# Fitting a minibinder to the loops of nicotinamidase

How does a helical protein grip a surface made mostly of loops? This site on nicotinamidase from Brachybacterium is rich in glycine, alanine and proline, so small nonpolar surfaces lie beside exposed backbone, with a few larger hydrophobic and acidic side chains among them. A binder has to accommodate this mixture in both shape and chemistry.

Target sequence: MSARMLIIVDVQNDFCEGGALGVDGGAGVAARIAEQVRRAGDQYDRILASRDWHRGDTDNGGHFATPPTEPDFVGTWPVHCVADTPGAAFHPEMEDLAAELSERLEVVHKGRGAPGYSALEGTVIATGESVQELIAGGGWERIEVVGLAYDFCVRATALGAAEVVGPANASACVDTDAQVRVLRTLTAAVHPDAVGRLERELVAGGVSVVDG

Starting minibinder, 94 residues: QKLTPPQTVYKIFYMIYKGESFEEVKKVFLEFLKDNYEVLRKMPSEFYNYLEVIKDRADHYFPKDEELQKRVDEYLKKLKKLIEEALKEIKKEE

A model of the two together, with the target as the first chain:
Amino acid sequence: MSARMLIIVDVQNDFCEGGALGVDGGAGVAARIAEQVRRAGDQYDRILASRDWHRGDTDNGGHFATPPTEPDFVGTWPVHCVADTPGAAFHPEMEDLAAELSERLEVVHKGRGAPGYSALEGTVIATGESVQELIAGGGWERIEVVGLAYDFCVRATALGAAEVVGPANASACVDTDAQVRVLRTLTAAVHPDAVGRLERELVAGGVSVVDG
Amino acid sequence: QKLTPPQTVYKIFYMIYKGESFEEVKKVFLEFLKDNYEVLRKMPSEFYNYLEVIKDRADHYFPKDEELQKRVDEYLKKLKKLIEEALKEIKKEE
Repeated sequence: MSARMLIIVDVQNDFCEGGALGVDGGAGVAARIAEQVRRAGDQYDRILASRDWHRGDTDNGGHFATPPTEPDFVGTWPVHCVADTPGAAFHPEMEDLAAELSERLEVVHKGRGAPGYSALEGTVIATGESVQELIAGGGWERIEVVGLAYDFCVRATALGAAEVVGPANASACVDTDAQVRVLRTLTAAVHPDAVGRLERELVAGGVSVVDG
Repeated sequence: QKLTPPQTVYKIFYMIYKGESFEEVKKVFLEFLKDNYEVLRKMPSEFYNYLEVIKDRADHYFPKDEELQKRVDEYLKKLKKLIEEALKEIKKEE
């Protein structure tokens, strides 16, 4: 009843500066997450790190736009995070952290033939375990969500987790904070000017937003 | 409205794909460097990485289009020089 989970969402080269969908502040987020986990990661019973792991030979359920069709950068995107490419690899700060933690950091793949915004759609690659089922079955006191991008995959993951743990795990909640938290200093948004609206949506969906 | 770096990089790729002149591509790219001056100054390797993204897209979508591949390679070589020139100007100001 006191289990704690960290979900590190999509800290991949393509989502950092210089990548196909590079987010301003992405490299800084990678460094801050690594520092935080090194210092305080012992508090978590499970640490998951998700990656978009798309097919290169399909549009992944309408996720990629292929020339001459142009992406809208809302629901359709240029090619990115194709499995086994440098763009899909973790940012170097995350690679170093993963090496240091070994099996303590569990890699999750999502988006294989699908958009895969939420890490809940993913599976733990070492075990094949569904992330959604892990969250639903676990009695989690706290699930903390960090990574990239705040307004896309982090948003989808945090709201998805809150939906899954809400009624089933309400009695495990501690007083004024929600079971699901976003540590916003460990995120970066594609649209920083819209973060206020995003945070209202998160709170309305049962997610606490705190500074990490 | 100002495009994000990924949107601008895609726009440049698409202009090359459509066969727009280097002068038209250059205008968009110089504006991109100007709009992202602080990132260019602090993290210049990221702009070379954006050029790699353009090359990777041409390779991914059109690996057998020799004419496009040649044009991409030619334009990217010229864009690299623009980055180098911008970095020299930044050094002189520092």

Every structure here, and every gain, loss or tie, is computed rather than measured. Each design is made from the parent, meaning the best design so far, and compared with it. All substitutions are in the binder.

## 1. Y14->F and R57->K

In the model, do Y14->F and R57->K tighten or loosen the complex?

Result: They loosen the modelled complex greatly.

In the parent, binder Y14 on helix 1 lies against target P68 and E70 and hydrogen-bonds to the P68 backbone. Binder R57 on helix 3 bonds to the backbone of target A20 and touches P78. Phenylalanine lacks the hydroxyl and lysine the guanidinium, so either bond could suffer, but the variant cannot be placed reliably and neither substitution is isolated.

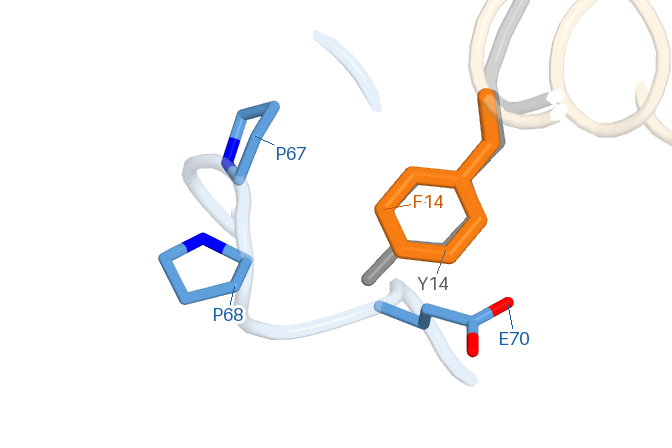
Y14->F overlaid on the parent's pose near target P67, P68 and E70, with the old side chain gray, the new one orange and target residues blue. These views use one predicted model apiece and draw its polar contacts as dashes; the text follows the consensus of the predictions, so the two can differ.

## 2. P6->D

Is predicted binding lower or higher after P6->D?

Result: Much lower.

Binder P6, on helix 1, rests against target L21 and G22. The aspartate variant has no dependable pose, but a charge is plausibly costly to bury where a compact nonpolar ring sits.

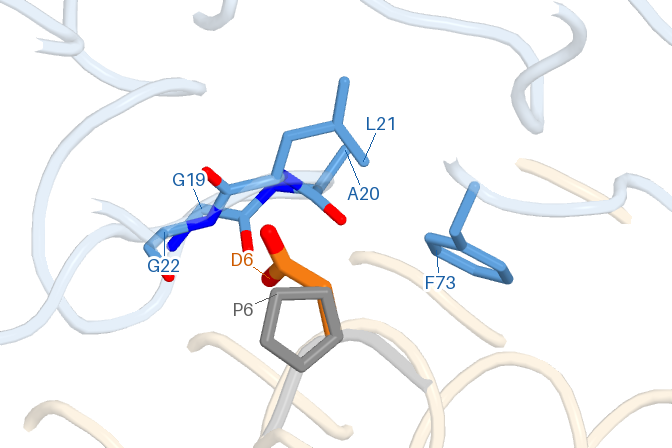
P6->D overlaid on the parent's pose beside target A20, L21 and G22.

## 3. R57->Y

Is the binder predicted to bind better with R57->Y?

Result: Yes, far better, and this design becomes the parent.

Tyrosine gives up arginine's hydrogen bond to target A20, keeps the contact with P78 and adds P67 and V79. An uncharged ring probably suits these nonpolar residues better than a guanidinium does. Elsewhere, binder K18 gains a salt bridge to target E70, while binder Y14 loses its backbone hydrogen bond.

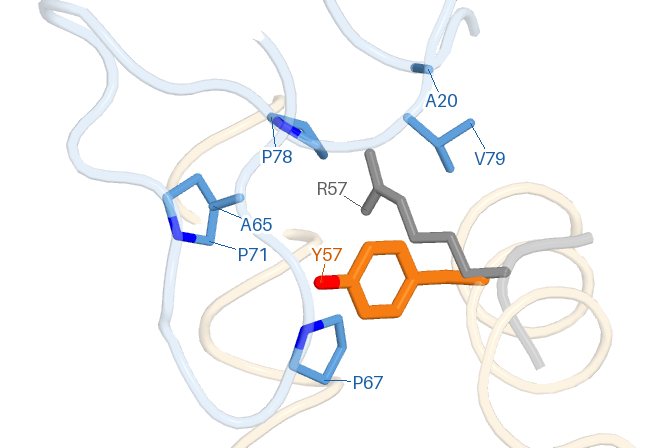
R57->Y among target A20, P67, P78 and V79.

## 4. Q7->N and Y50->R

If Q7->N and Y50->R were the only differences from the parent, would binding remain the same?

Result: No, it is predicted to fall sharply.

Binder Q7 on helix 1 touches target F73, while binder Y50 on helix 3 covers target E17 and G18 and hydrogen-bonds to the G18 backbone. Shortening one side chain or removing the other's flat ring could spoil the fit. No trustworthy pose emerges to help distinguish them.

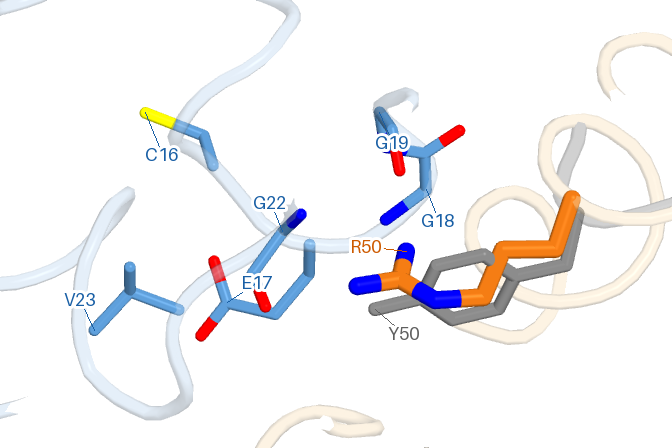
Y50->R overlaid on the parent's pose near target E17, G18 and G19.

## 5. M43->K

Is it correct to say that the M43->K variant outperforms the parent in predicted binding?

Result: No, the two are on par, and the parent stays.

Binder M43, in a loop, touches target E17. Lysine finds no lasting partner despite that nearby acid, which suggests that the methionine contact is dispensable.

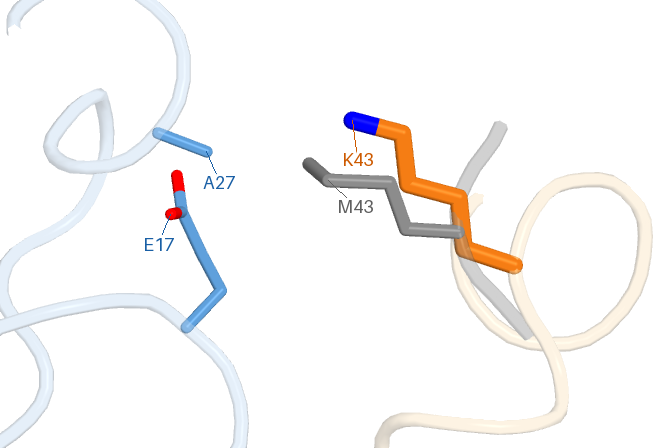
M43->K near target E17 and A27.

## 6. Y14->Q and N49->D

Do Y14->Q and N49->D tighten or loosen the computed complex?

Result: They loosen it severely.

In the parent, binder Y14 meets target E70, and binder N49 on helix 3 meets target G18. Glutamine removes an aromatic surface, and aspartate brings negative charge toward the loop carrying target E17. Either might be responsible, and the variant's placement is uncertain.

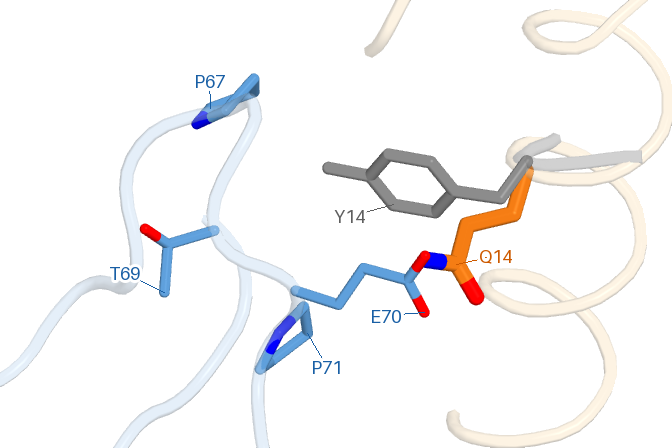
Y14->Q overlaid on the parent's pose near target P67, E70 and P71.

## 7. K18->N

Is computed binding lower or higher after K18->N?

Result: Far lower.

Binder K18, on helix 1, pairs with target E70, whereas the shorter, neutral asparagine makes no persistent contact. Losing a positive charge near this acid may matter. However, the salt bridge also disappears in design 5 without penalty, so that contact alone cannot explain the drop.

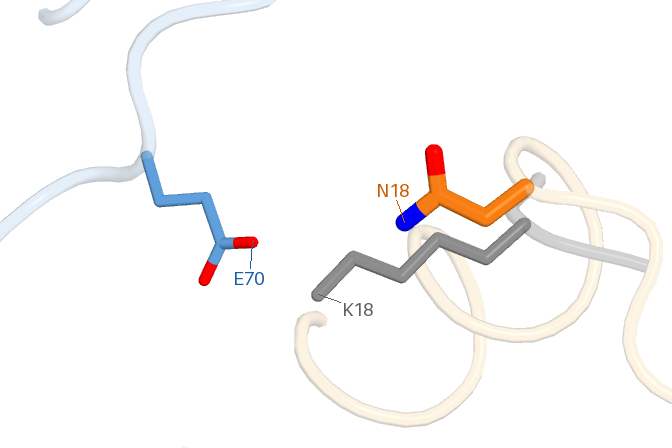
K18->N beside target E70.

## 8. Y57->L

Is the binder expected to bind better with Y57->L?

Result: No, about the same, so tyrosine is kept.

Tyrosine lies against target P67, P78 and V79, while leucine only grazes the last two. Since leucine does as well, the advantage over arginine may come from having an uncharged, hydrophobic side chain here more than from the ring itself.

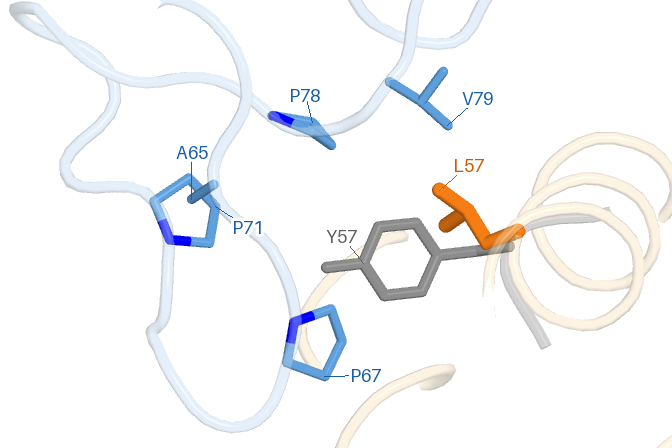
Y57->L among target P67, P78 and V79.

## 9. P6->I and Y10->F

With only P6->I and Y10->F changed, would predicted binding remain the same?

Result: No, it would decrease greatly.

On helix 1, isoleucine keeps target L21 but exchanges G22 for F73. Phenylalanine touches target F73 and P78, just as tyrosine does. Farther away, binder Y50 loses its hydrogen bond to target G18. Design 2 makes the loss of proline a suspect, but the missing hydroxyl could also contribute.

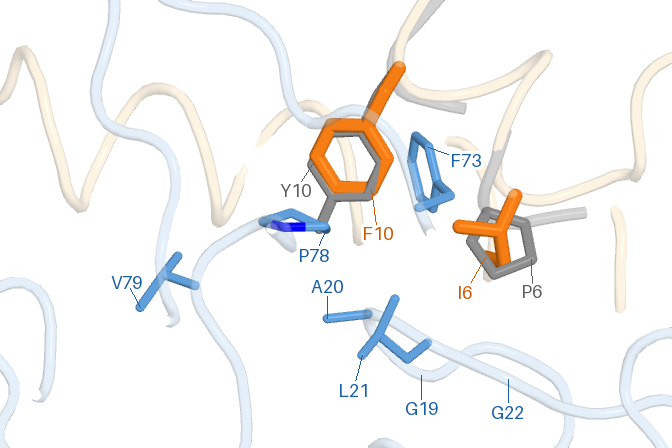
P6->I and Y10->F near target L21, G22, F73 and P78.

## 10. Q7->W and M43->F

Does the variant with Q7->W and M43->F outperform the parent in modelled binding?

Result: No, it underperforms by a wide margin.

Bulky rings replace flexible side chains that touch target F73 and E17, respectively, and the model finds no convincing arrangement. Crowding is a possible cause. Binder position 43 tolerates lysine, but that does not establish that it tolerates phenylalanine.

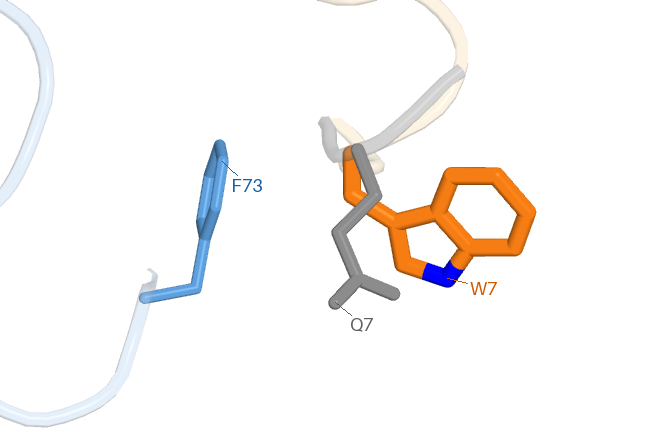
Q7->W overlaid on the parent's pose beside target F73.

## 11. P5->D

In the model, does P5->D tighten or loosen the complex?

Result: It loosens the modelled complex greatly.

Binder P5 only brushes target G22 and D24, and the variant has no reliable pose, so contacts explain little. Aspartate may repel target D24, or proline may help shape the beginning of helix 1.

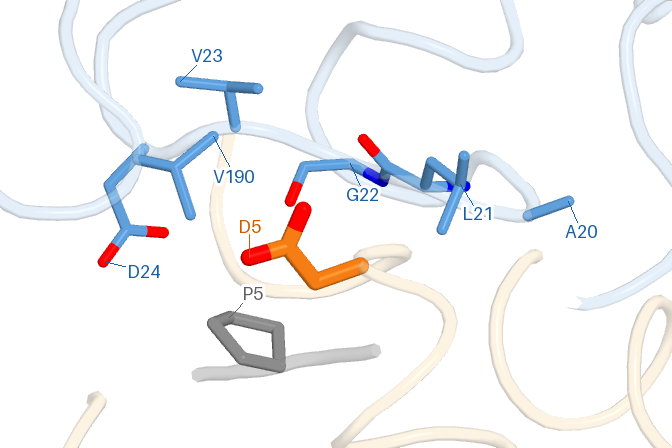
P5->D overlaid on the parent's pose near target G22 and D24.

## 12. Q7->Y

Is predicted binding lower or higher after Q7->Y?

Result: Much lower.

Glutamine leans on target F73, but tyrosine holds no stable contact. The binder shifts, and its K18 and Y57 part from target E70 and P67, respectively. The larger ring probably fits poorly, even with an aromatic neighbour available.

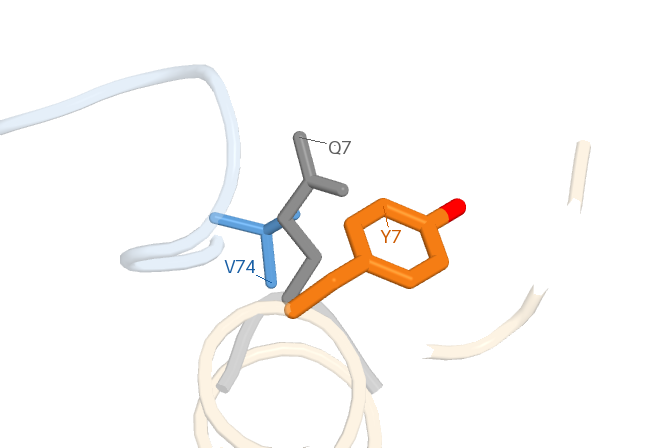
Q7->Y near target V74, with the parent overlaid on the new pose.

## 13. P6->L and K18->W

Does the model favor binding more with P6->L and K18->W?

Result: No, predicted binding is far worse.

This pair removes both the proline against target L21 and G22 and the charge facing target E70, leaving no credible pose. Other substitutions at each position fare poorly alone, so both may contribute.

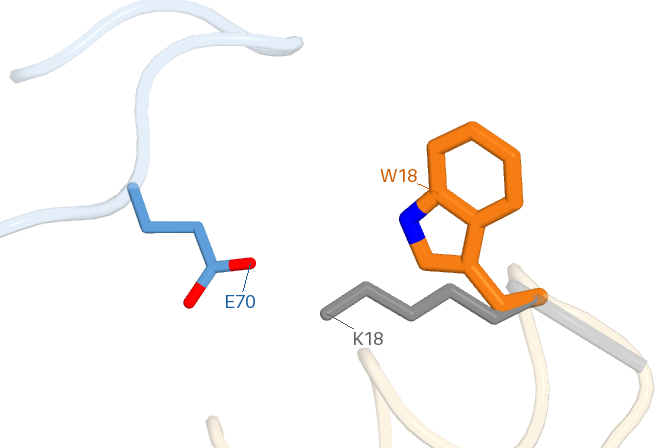
K18->W overlaid on the parent's pose beside target E70.

## 14. Q1->L

If Q1->L were the only difference, would computed binding remain the same?

Result: Yes, essentially, and the parent is retained.

The binder's first residue only skims target D193, and leucine settles against nothing. This end of the chain appears to contribute little.

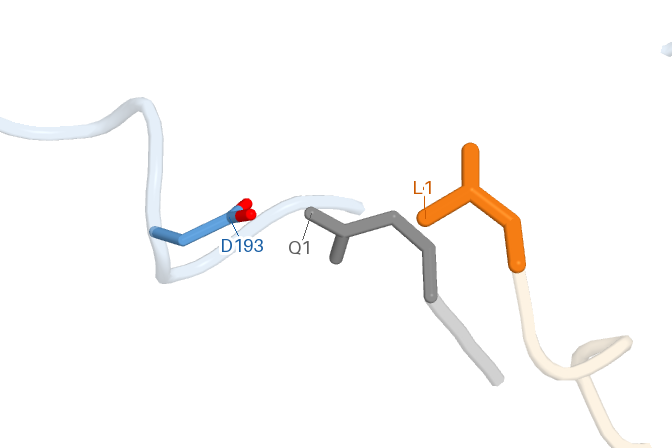
Q1->L near target D193.

## 15. V39->L and E46->V

Is it correct to say that V39->L with E46->V outperforms the parent in predicted binding?

Result: Yes, it does, and both substitutions carry forward.

Binder position 39, on helix 2, touches target E17 before and after. On helix 3, V46 keeps glutamate's contact with target E17 and adds G18. Removing an acid beside another acid may relieve repulsion, and leucine may fill space better, but their effects cannot be separated. Binder Y14 also regains its bond to target P68, while binder K18 loses its salt bridge.

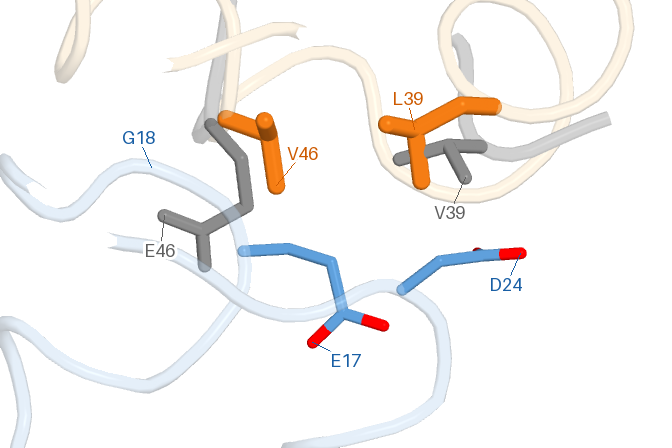
V39->L and E46->V near target E17, G18 and D24.

## 16. Y10->M

Does Y10->M tighten or loosen the modelled complex?

Result: Neither appreciably, so the parent stays.

Methionine preserves tyrosine's contacts with target P71 and P78 and adds F73. A flexible hydrophobic chain seems able to stand in for the ring here.

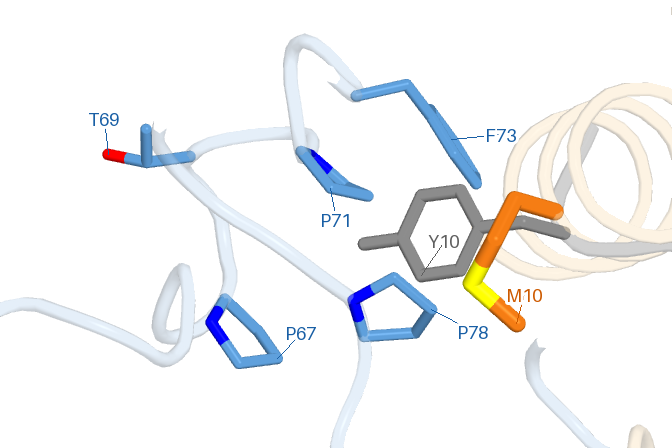
Y10->M among target P71, F73 and P78.

## 17. Y17->E

Is expected binding lower or higher after Y17->E?

Result: Neither; it is essentially the same, and the substitution is not kept.

Binder Y17, on helix 1, touches target P67, and glutamate loses this contact. Binder Y14 meanwhile moves its hydrogen bond from target P68 to E70. The tyrosine may be dispensable because binder Y61 and F62 also cover target P67.

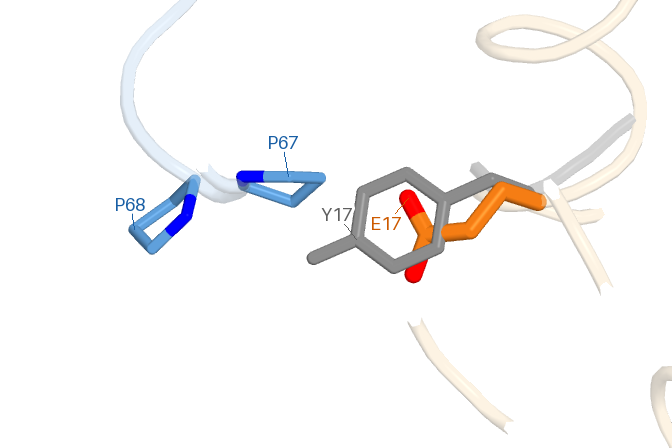
Binder Y17->E near target P67 and P68.

## The final design

The best design is number 15, which carries V39->L, E46->V and R57->Y. It is predicted to bind far better than the start, with a confidently modelled interface.

Final sequence: QKLTPPQTVYKIFYMIYKGESFEEVKKVFLEFLKDNYELLRKMPSVFYNYLEVIKDYADHYFPKDEELQKRVDEYLKKLKKLIEEALKEIKKEE

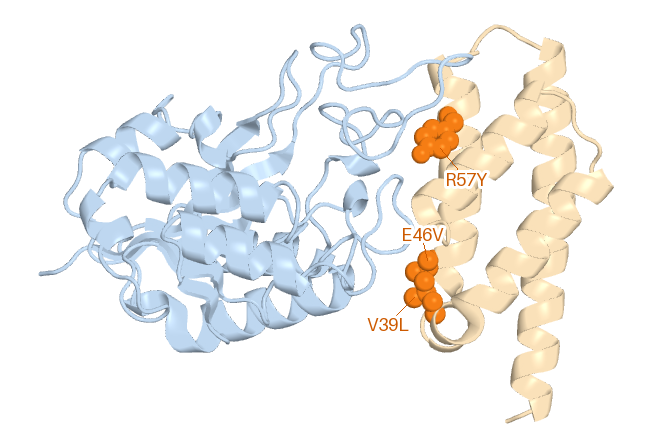
The final complex, with the target pale blue, the binder pale orange and the side chains changed from the start as orange spheres.

## What this target wants

The predictions favor an uncharged, hydrophobic side chain, tyrosine or leucine, at binder position 57, facing target P78 and V79. Beside target E17, they favor the nonpolar binder pair L39 and V46.

On helix 1, they favor keeping P5, P6, Q7 and K18, while position 10 accepts tyrosine or methionine. Binder Y14 and Y50 combine packing with hydrogen bonds to the target backbone and, like N49, seem worth keeping, although the evidence comes only from paired substitutions. Binder V53, H60, Y61 and F62 complete the interface but are untested. Positions 1, 17 and 43 show some freedom.

The predictions argue against aspartate at binder positions 5 and 6, a bulky aromatic at 7, loss of the lysine at 18 and a positive charge at 57.